# Nanobody variants against an Asp23/Gls24 family protein

The target is an Asp23/Gls24 family envelope stress response protein from Bacillota.

Target sequence: MTTKIDNEYGSILISDNIVRTIASETAMTCYGIVGLAYKNLSDGFLMLLNKDNMSKGVKVYTKNNKIIIDLTVVLEYGTKIAVVCQNIIDTVKYSVENKTGLEVECVNVLVQDMRINEGK

Starting nanobody, numbered sequentially rather than by an antibody scheme: EVQLVESGGGLVQPGGSLRLSCAASGFSSSDISSIGWVRRAPGKGEELVAYIIPYFGVTWYADSVKGRFTISADISKNTAYLQMNSLRVEDTAVYYCARRVLSRETGTPRQYWGQGTLVTVSS

Predicted complex (target, then binder):
């Protein structure tokens, strides 16, 4: 799917994959996140994502010419969930808007698990 | 190996200014990172103060410091700066530089912390 930006000279077409890439990379730099995750609907198994499938943890929708971003995350044990999630929301919204020029209506964060971050 | 070196703390009067710096070493220029400060006051938990993600052009500030603190980065020196103006007694805390690095080759983020720098705002 693509989202379109019109201007006086033509149109810019931005794929959902670009939005997912920016959102995922931004989220992974936020404090308190262990990683993005994907929950398999058929067996309910939660998979922590890696570089090859990172964007599976990000869903992008278009509504009323604005985009909605859903993130599925695993957070570091001991963090204040509300603080971390609000930080992720703010940062991802700004990063996508700044890099693409698209308008982000909201960013939703689903916290699926909390784990000890062994990557320090 | 990988270190964060902090400086710039101290004692100031309310209304004064301080500038913190955080220099990093041992990181790859191909990685995406955030760098910023978390502060811890006596008897209080951690508060994320500000950070910058140069690759995405993002700066972020806690509401408690907006308009008073400014974060910036010098990419060529791998150094971030926190300019703290109009300081208040409630800004008194130990400020920890924190850097989080996402390797594009592995997709695994890593978190690094500085030693902490005391900022005391008192008459």
């Amino acid at each position: 799917m693509t989202t379109k930006i019109d201007n006086e000279y033509g149109s810019i077409l931005i794929s959902d994959n670009i939005v997912r890439t920016i959102a995922s990379e931004t989220a992974m730099t936020c404090y308190g996140i262990v990683g993005l995750a994907y929950k398999n609907l058929s067996d309910g198994f939660l998979m922590l994502l890696n570089k090859d499938n990172m964007s599976k943890g990000v869903k992008v929708y278009t509504k009323n010419n604005k985009i909605i971003i859903d993130l599925t995350v695993v957070l570091e044990y001991g963090t204040k969930i509300a603080v971390v999630c609000q930080n992720i929301i703010d940062t991802v919204k700004y990063s996508v808007e700044n890099k693409t020029g698209l308008e982000v209506e909201c960013v939703n964060v689903l916290v699926q698990d909390m784990r000890i971050n062994e990557g320090k | 190996e990988v270190q964060l070196v902090e400086s710039g703390g101290g004692l100031v009067q309310p209304g004064g200014s301080l500038r913190l710096s955080c220099a990093a070493s041992g990181f790859s220029s191909s990685d995406i990172s955030s760098i910023g400060w978390v502060r811890r006051a006596p008897g209080k938990g951690e508060e994320l103060v500000a950070y910058i993600i140069p690759y995405f052009g993002v700066t972020w500030y806690a509401d408690s410091v907006k308009g008073r603190f400014t974060i910036s980065a010098d990419i060529s020196k791998n150094t971030a700066y926190l300019q703290m103006n109009s300081l208040r007694v409630e800004d008194t805390a130990v400020y920890y530089c924190a850097r989080r690095v996402l390797s594009r080759e592995t997709g695994t983020p890593r978190q690094y912390w500085g030693q902490g720098t005391l900022v005391t705002v008192s008459s």

Every structure and outcome here is a computed prediction, and no binding has been measured.

## The CDR2 and CDR3 loops

What happens when the binder takes Tyr55→His, Phe56→Glu and Arg100→Tyr together? Tyr55 hydrogen-bonds through its backbone to target Lys99, Phe56 lies against target helices around Ile22 and Ser95, and Arg100 hydrogen-bonds to the target backbone at Met28, Cys30 and Ile33. The combination is strongly disfavored by the calculation, which finds no reliable pose. No single replacement can be blamed.

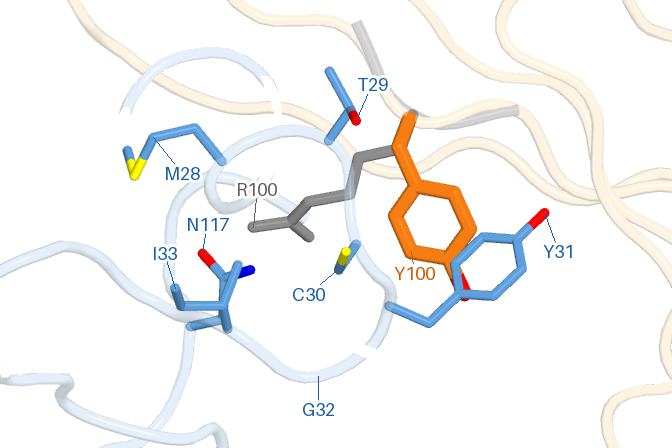
Arg100→Tyr overlaid on the earlier pose, with the old side chain gray, the new one orange, and target Met28 through Ile33 and Asn117 blue. Each close-up shows one of several predicted models, with close polar atoms joined by dashes; a bond that most other predictions lack is treated as absent in the text.

How does Leu102→Asn fare, where the binder's leucine rests against target Glu25 and Met28? It is heavily disfavored, and the binder's placement becomes uncertain. A small polar amide probably covers the methionine less well than leucine does.

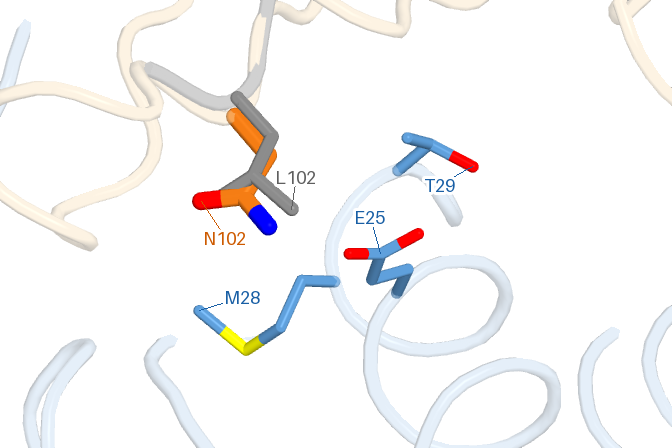
Leu102→Asn beside target Glu25, Met28 and Thr29.

What follows from Arg104→Pro, at a CDR3 residue that forms a salt bridge with target Glu25? The calculation disfavors it and settles on no dependable pose. Proline removes the charge and restricts the backbone, and either could matter.

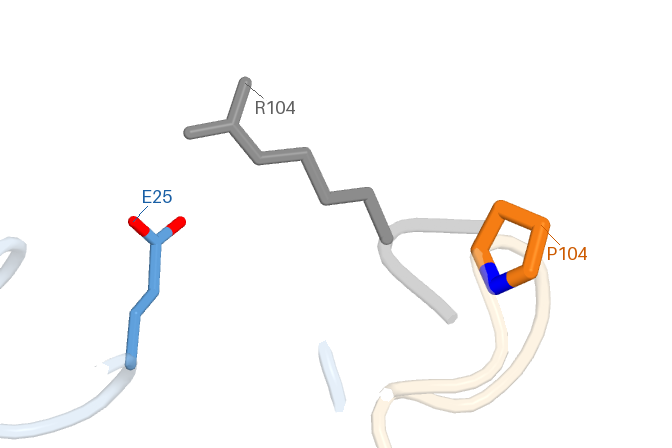
Arg104→Pro beside target Glu25.

What does an added hydroxyl do in Phe56→Tyr? This CDR2 ring touches target Ile22, Glu25, Thr26, Ser95 and Lys99. The replacement is favored and gives the best design so far. Tyrosine keeps most of that packing and adds a hydrogen bond to Glu25, a likely source of the gain. Elsewhere, binder Thr106 gains a backbone hydrogen bond with target Lys51.

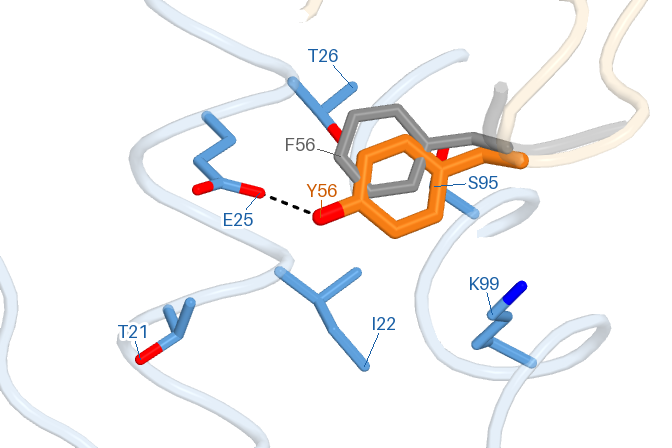
Phe56→Tyr among target Ile22, Glu25, Thr26, Ser95 and Lys99.

With Tyr56 carried forward, what comes of Tyr55→Asp, Tyr56→Asp and Gln111→Val? Both binder tyrosines contact target Lys99, while Gln111 grazes target Tyr31 and Gly119. This trial is strongly disfavored and leaves the pose unresolved. Losing the rings and placing acids near target Glu25 may be responsible, though the effects cannot be separated.

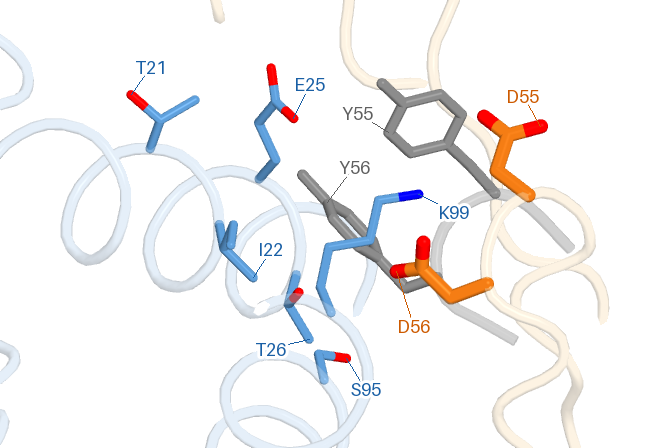
Tyr55→Asp and Tyr56→Asp overlaid on the earlier pose, near target Ile22, Glu25 and Lys99.

How about Val58→Gln, Arg99→Trp and Arg104→Glu? Binder Val58 leans on target Tyr94 and Ser95, Arg99 has no consistent partner, and Arg104 pairs with target Glu25. The calculation sharply disfavors the set, giving no trustworthy placement. Repulsion between the new glutamate and Glu25 is one possible cause among several.

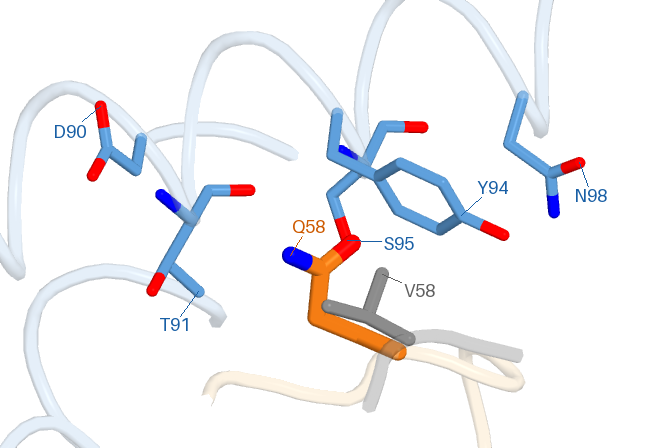
Val58→Gln near target Thr91, Tyr94, Ser95 and Asn98.

Can a different kind of ring serve, as in Tyr56→Pro? The binder's tyrosine packs around target Ile22 and hydrogen-bonds to Glu25. Proline is strongly disfavored, and no clear pose emerges. It probably cannot reach across the same surface, and it may distort CDR2.

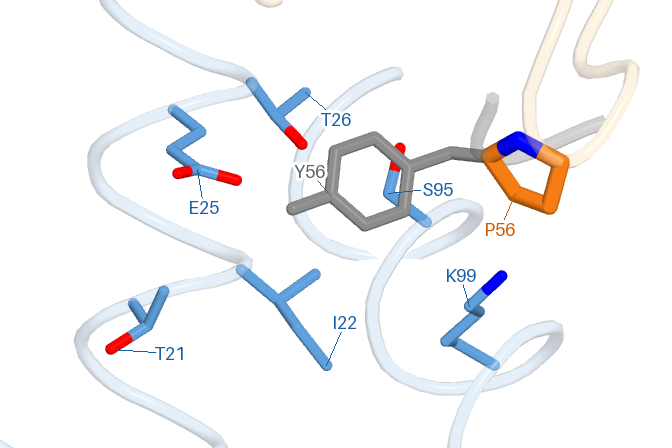
Tyr56→Pro overlaid on the earlier pose, near target Ile22, Glu25, Ser95 and Lys99.

## CDR3 around target Met28

What does Leu102→Tyr do to the binder's contact with target Glu25 and Met28? The calculation is about indifferent, so leucine stays. Tyrosine touches the same residues, although binder Thr106 loses its bond to target Lys51. Taken with the asparagine result, this suggests that the position needs ample nonpolar surface more than one exact shape.

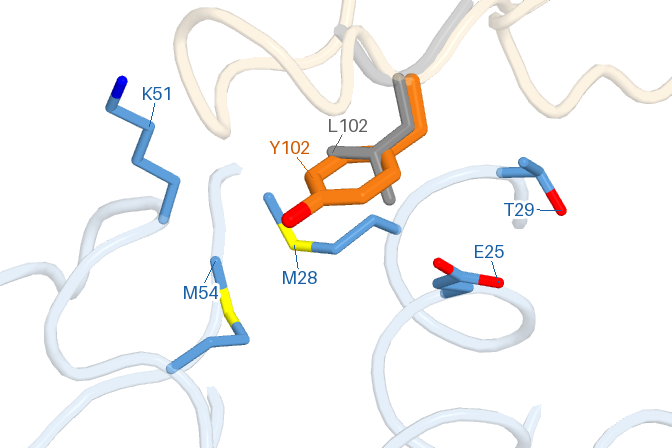
Leu102→Tyr near target Glu25, Met28, Lys51 and Met54.

What if Gly107→Asp adds a side chain where the binder skims target Met28, Leu49, Asn50, Lys51 and Met54? The replacement is disfavored. Asp107 meets target Asn50 and binder Thr108 meets target Val34, but the Arg104 salt bridge and Thr106 backbone bond disappear. Glycine may allow a loop shape that preserves both.

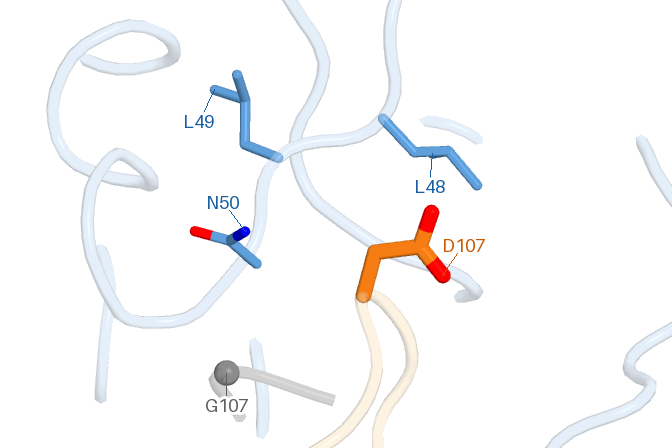
Gly107→Asp near target Leu48, Leu49 and Asn50, with the old binder overlaid on the new pose.

Is a nonpolar side chain an option in Arg100→Leu? Besides bonding to the target backbone, the binder's arginine presses against target Thr29, Cys30 and Ile33. Leucine is heavily disfavored, with the binding geometry left in doubt. Its side chain cannot donate hydrogen bonds, which likely explains the loss.

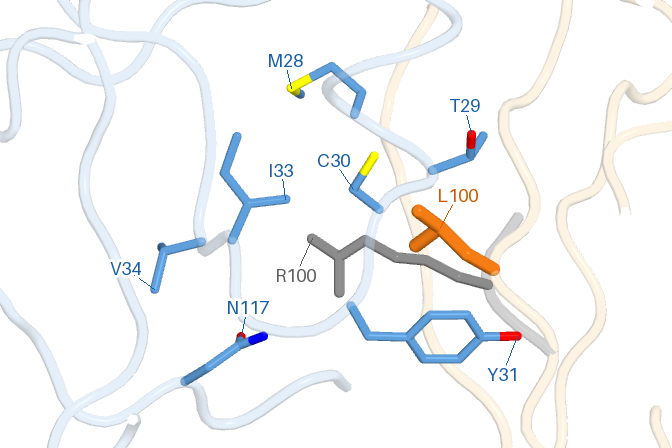
Arg100→Leu overlaid on the earlier pose, near target Met28, Thr29, Cys30 and Ile33.

Where do Arg99→Met, Thr106→Trp and Pro109→Trp lead? Binder Arg99 makes no lasting contact, Thr106 pairs its backbone with that of target Lys51, and Pro109 sits on target Met28. Together they are strongly disfavored and yield no reliable pose. The bulky tryptophans might crowd the loop, but neither is tested alone.

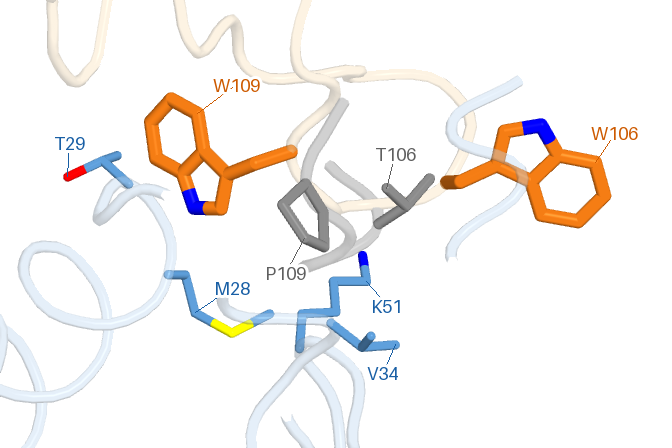
Thr106→Trp and Pro109→Trp overlaid on the earlier pose, near target Met28, Val34 and Lys51.

What about Arg100→Ala, which shortens the binder side chain that bonds to target Met28, Cys30 and Ile33? The calculation disfavors it by a wide margin and cannot place the binder with confidence. Since leucine and alanine both fare poorly, arginine's reach and hydrogen-bonding tip appear to be what count.

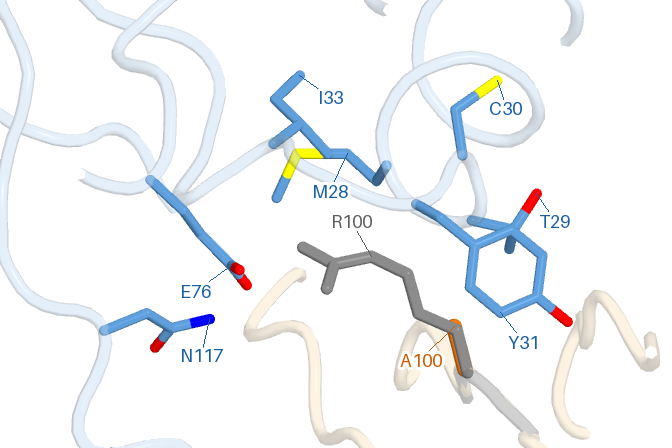
Arg100→Ala overlaid on the earlier pose, near target Met28, Cys30, Ile33 and Glu76.

## CDR1, the other loops and the framework

How do Ser33→Tyr, Gly57→His and Arg99→Lys act together? Binder Ser33 brushes target Thr29, Gly57 brushes target Asn98, and Arg99 has no regular contact. The calculation favors the trio, and all three enter the best design so far. His57 forms a backbone hydrogen bond to Asn98, while Tyr33 stays in light contact and the binder's Lys99 finds no steady partner. The new bond may help, but this trial cannot assign credit.

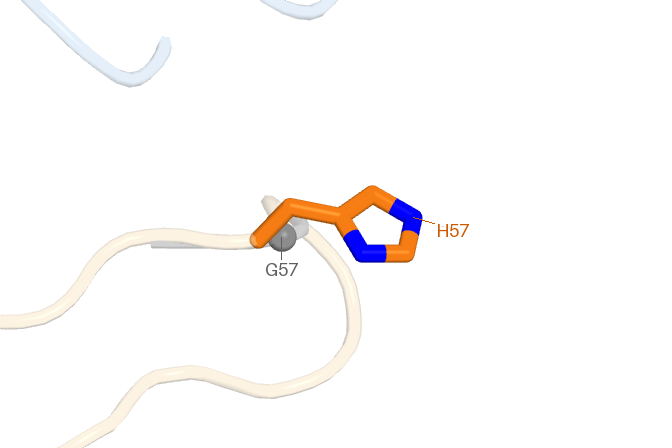
Gly57→His, with no target residue close enough to be drawn.

What is the effect of Ile53→Val, Tyr55→Asp and Tyr56→Phe in CDR2? Ile53 lightly touches target Thr26, Thr29 and Thr91, Tyr55 now rests on target Lys99, and Tyr56 bonds to target Glu25. The set is strongly disfavored. Val53 remains in slight contact, Asp55 hardly reaches Lys99, and both Phe56 and binder Ile32 lose contact with Glu25. Binder Arg100 also loses a salt bridge it has by now formed with target Glu76. The missing hydroxyl at 56 probably contributes, given its earlier benefit.

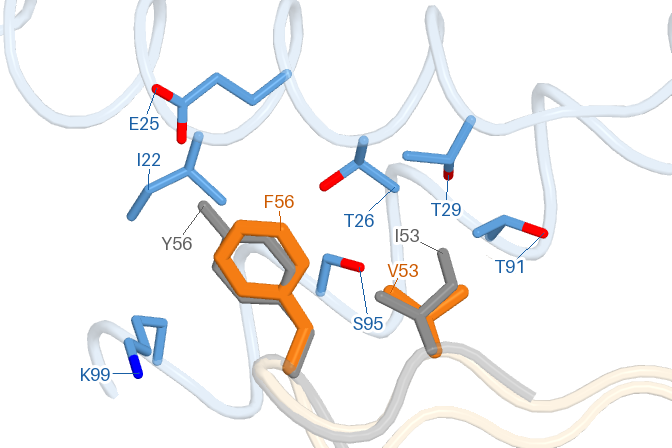
Tyr56→Phe and Ile53→Val near target Ile22, Glu25, Thr29, Thr91 and Lys99.

What does Ser34→Tyr bring, where the CDR1 serine hydrogen-bonds to the backbone of target Thr29? It is sharply disfavored by the calculation. The ring touches target Thr29, Cys30 and Tyr31, but the serine's bond is gone, as are those from binder Trp60 to target Asn87 and binder Thr106 to target Lys51. The extra bulk seems to shift the wider interface.

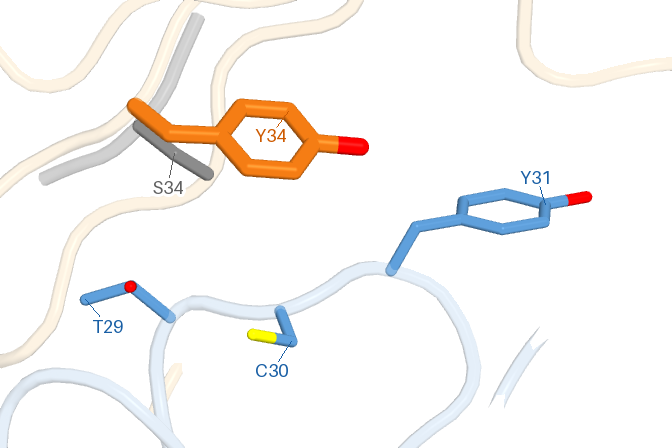
Ser34→Tyr beside target Thr29, Cys30 and Tyr31.

How does Gln111→Phe play out at a CDR3 position that only grazes target Tyr31 and Gly119? The calculation disfavors it. The ring packs against target Asn117, Gly119 and Lys120, and binder Arg100 gains packing with target Met28, so the contacts do not explain the result.

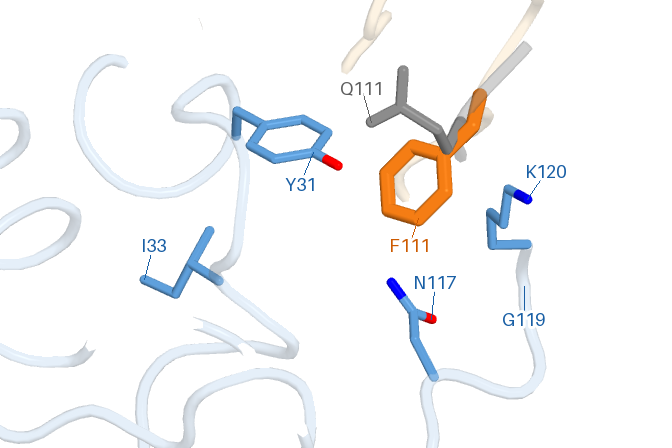
Gln111→Phe near target Tyr31, Asn117, Gly119 and Lys120.

And Tyr33→Asn, where the binder's ring makes only glancing contact with target Thr29? This replacement is disfavored, so tyrosine stays. Asparagine touches Thr29 just as lightly, leaving the preference unexplained by target contacts.

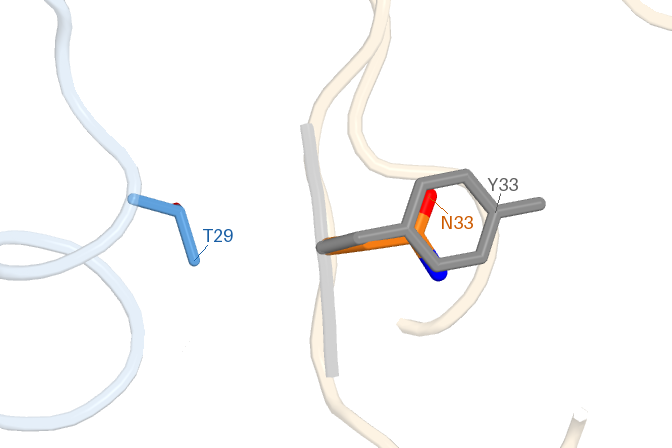
Tyr33→Asn beside target Thr29.

What happens with Tyr51→Gln, at a framework residue that packs against and hydrogen-bonds to target Asn87 and Thr91? It is favored by the calculation and is kept. Gln51 retains the Asn87 bond, adds one to the backbone of target Tyr31 and touches target Cys30. Binder Ile53 settles onto target Thr26 and Thr91, and binder Leu48 onto Asn87, although Trp60 loses its Asn87 bond and Arg100 its salt bridge to target Glu76. The slimmer side chain may let its neighbors sit closer.

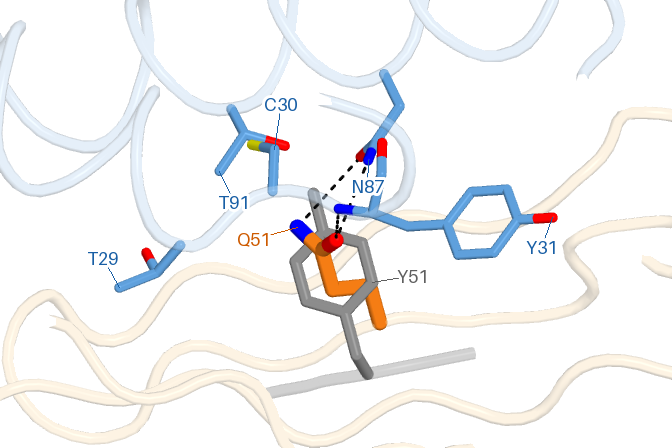
Tyr51→Gln among target Thr29, Cys30, Tyr31, Asn87 and Thr91.

## The interface as a whole

The best design overall carries Ser33→Tyr, Tyr51→Gln, Phe56→Tyr, Gly57→His and Arg99→Lys. It is strongly favored over the start, and its interface is predicted with confidence.

Final sequence: EVQLVESGGGLVQPGGSLRLSCAASGFSSSDIYSIGWVRRAPGKGEELVAQIIPYYHVTWYADSVKGRFTISADISKNTAYLQMNSLRVEDTAVYYCAKRVLSRETGTPRQYWGQGTLVTVSS

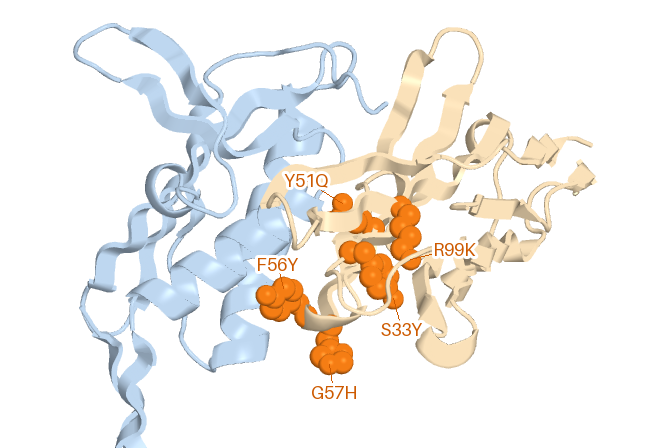
The final complex, with the target pale blue, the binder pale orange and side chains that differ from the start as orange spheres.

The predictions favor a binder that hydrogen-bonds to the target backbone between Met28 and Ile33, using a long arginine at 100, a small serine at 34 and a glutamine at 51. Against the target helices, they favor tyrosine at 56, whose ring packs while its hydroxyl can reach Glu25, and a large, mostly nonpolar residue such as leucine or tyrosine at 102, over Met28. They also prefer the binder's Arg104, Gly107, Gln111 and Tyr33 to the single replacements tried.

The calculation disfavors replacing Arg100, putting proline at 56 or 104, making 102 small and polar, and adding bulky rings at 34 or 111. Every variant that introduces an acidic residue is disfavored too, though only Gly107→Asp tests one alone. Added contact is not enough in itself: the predictions favor side chains that fit while preserving the bonds to the target backbone.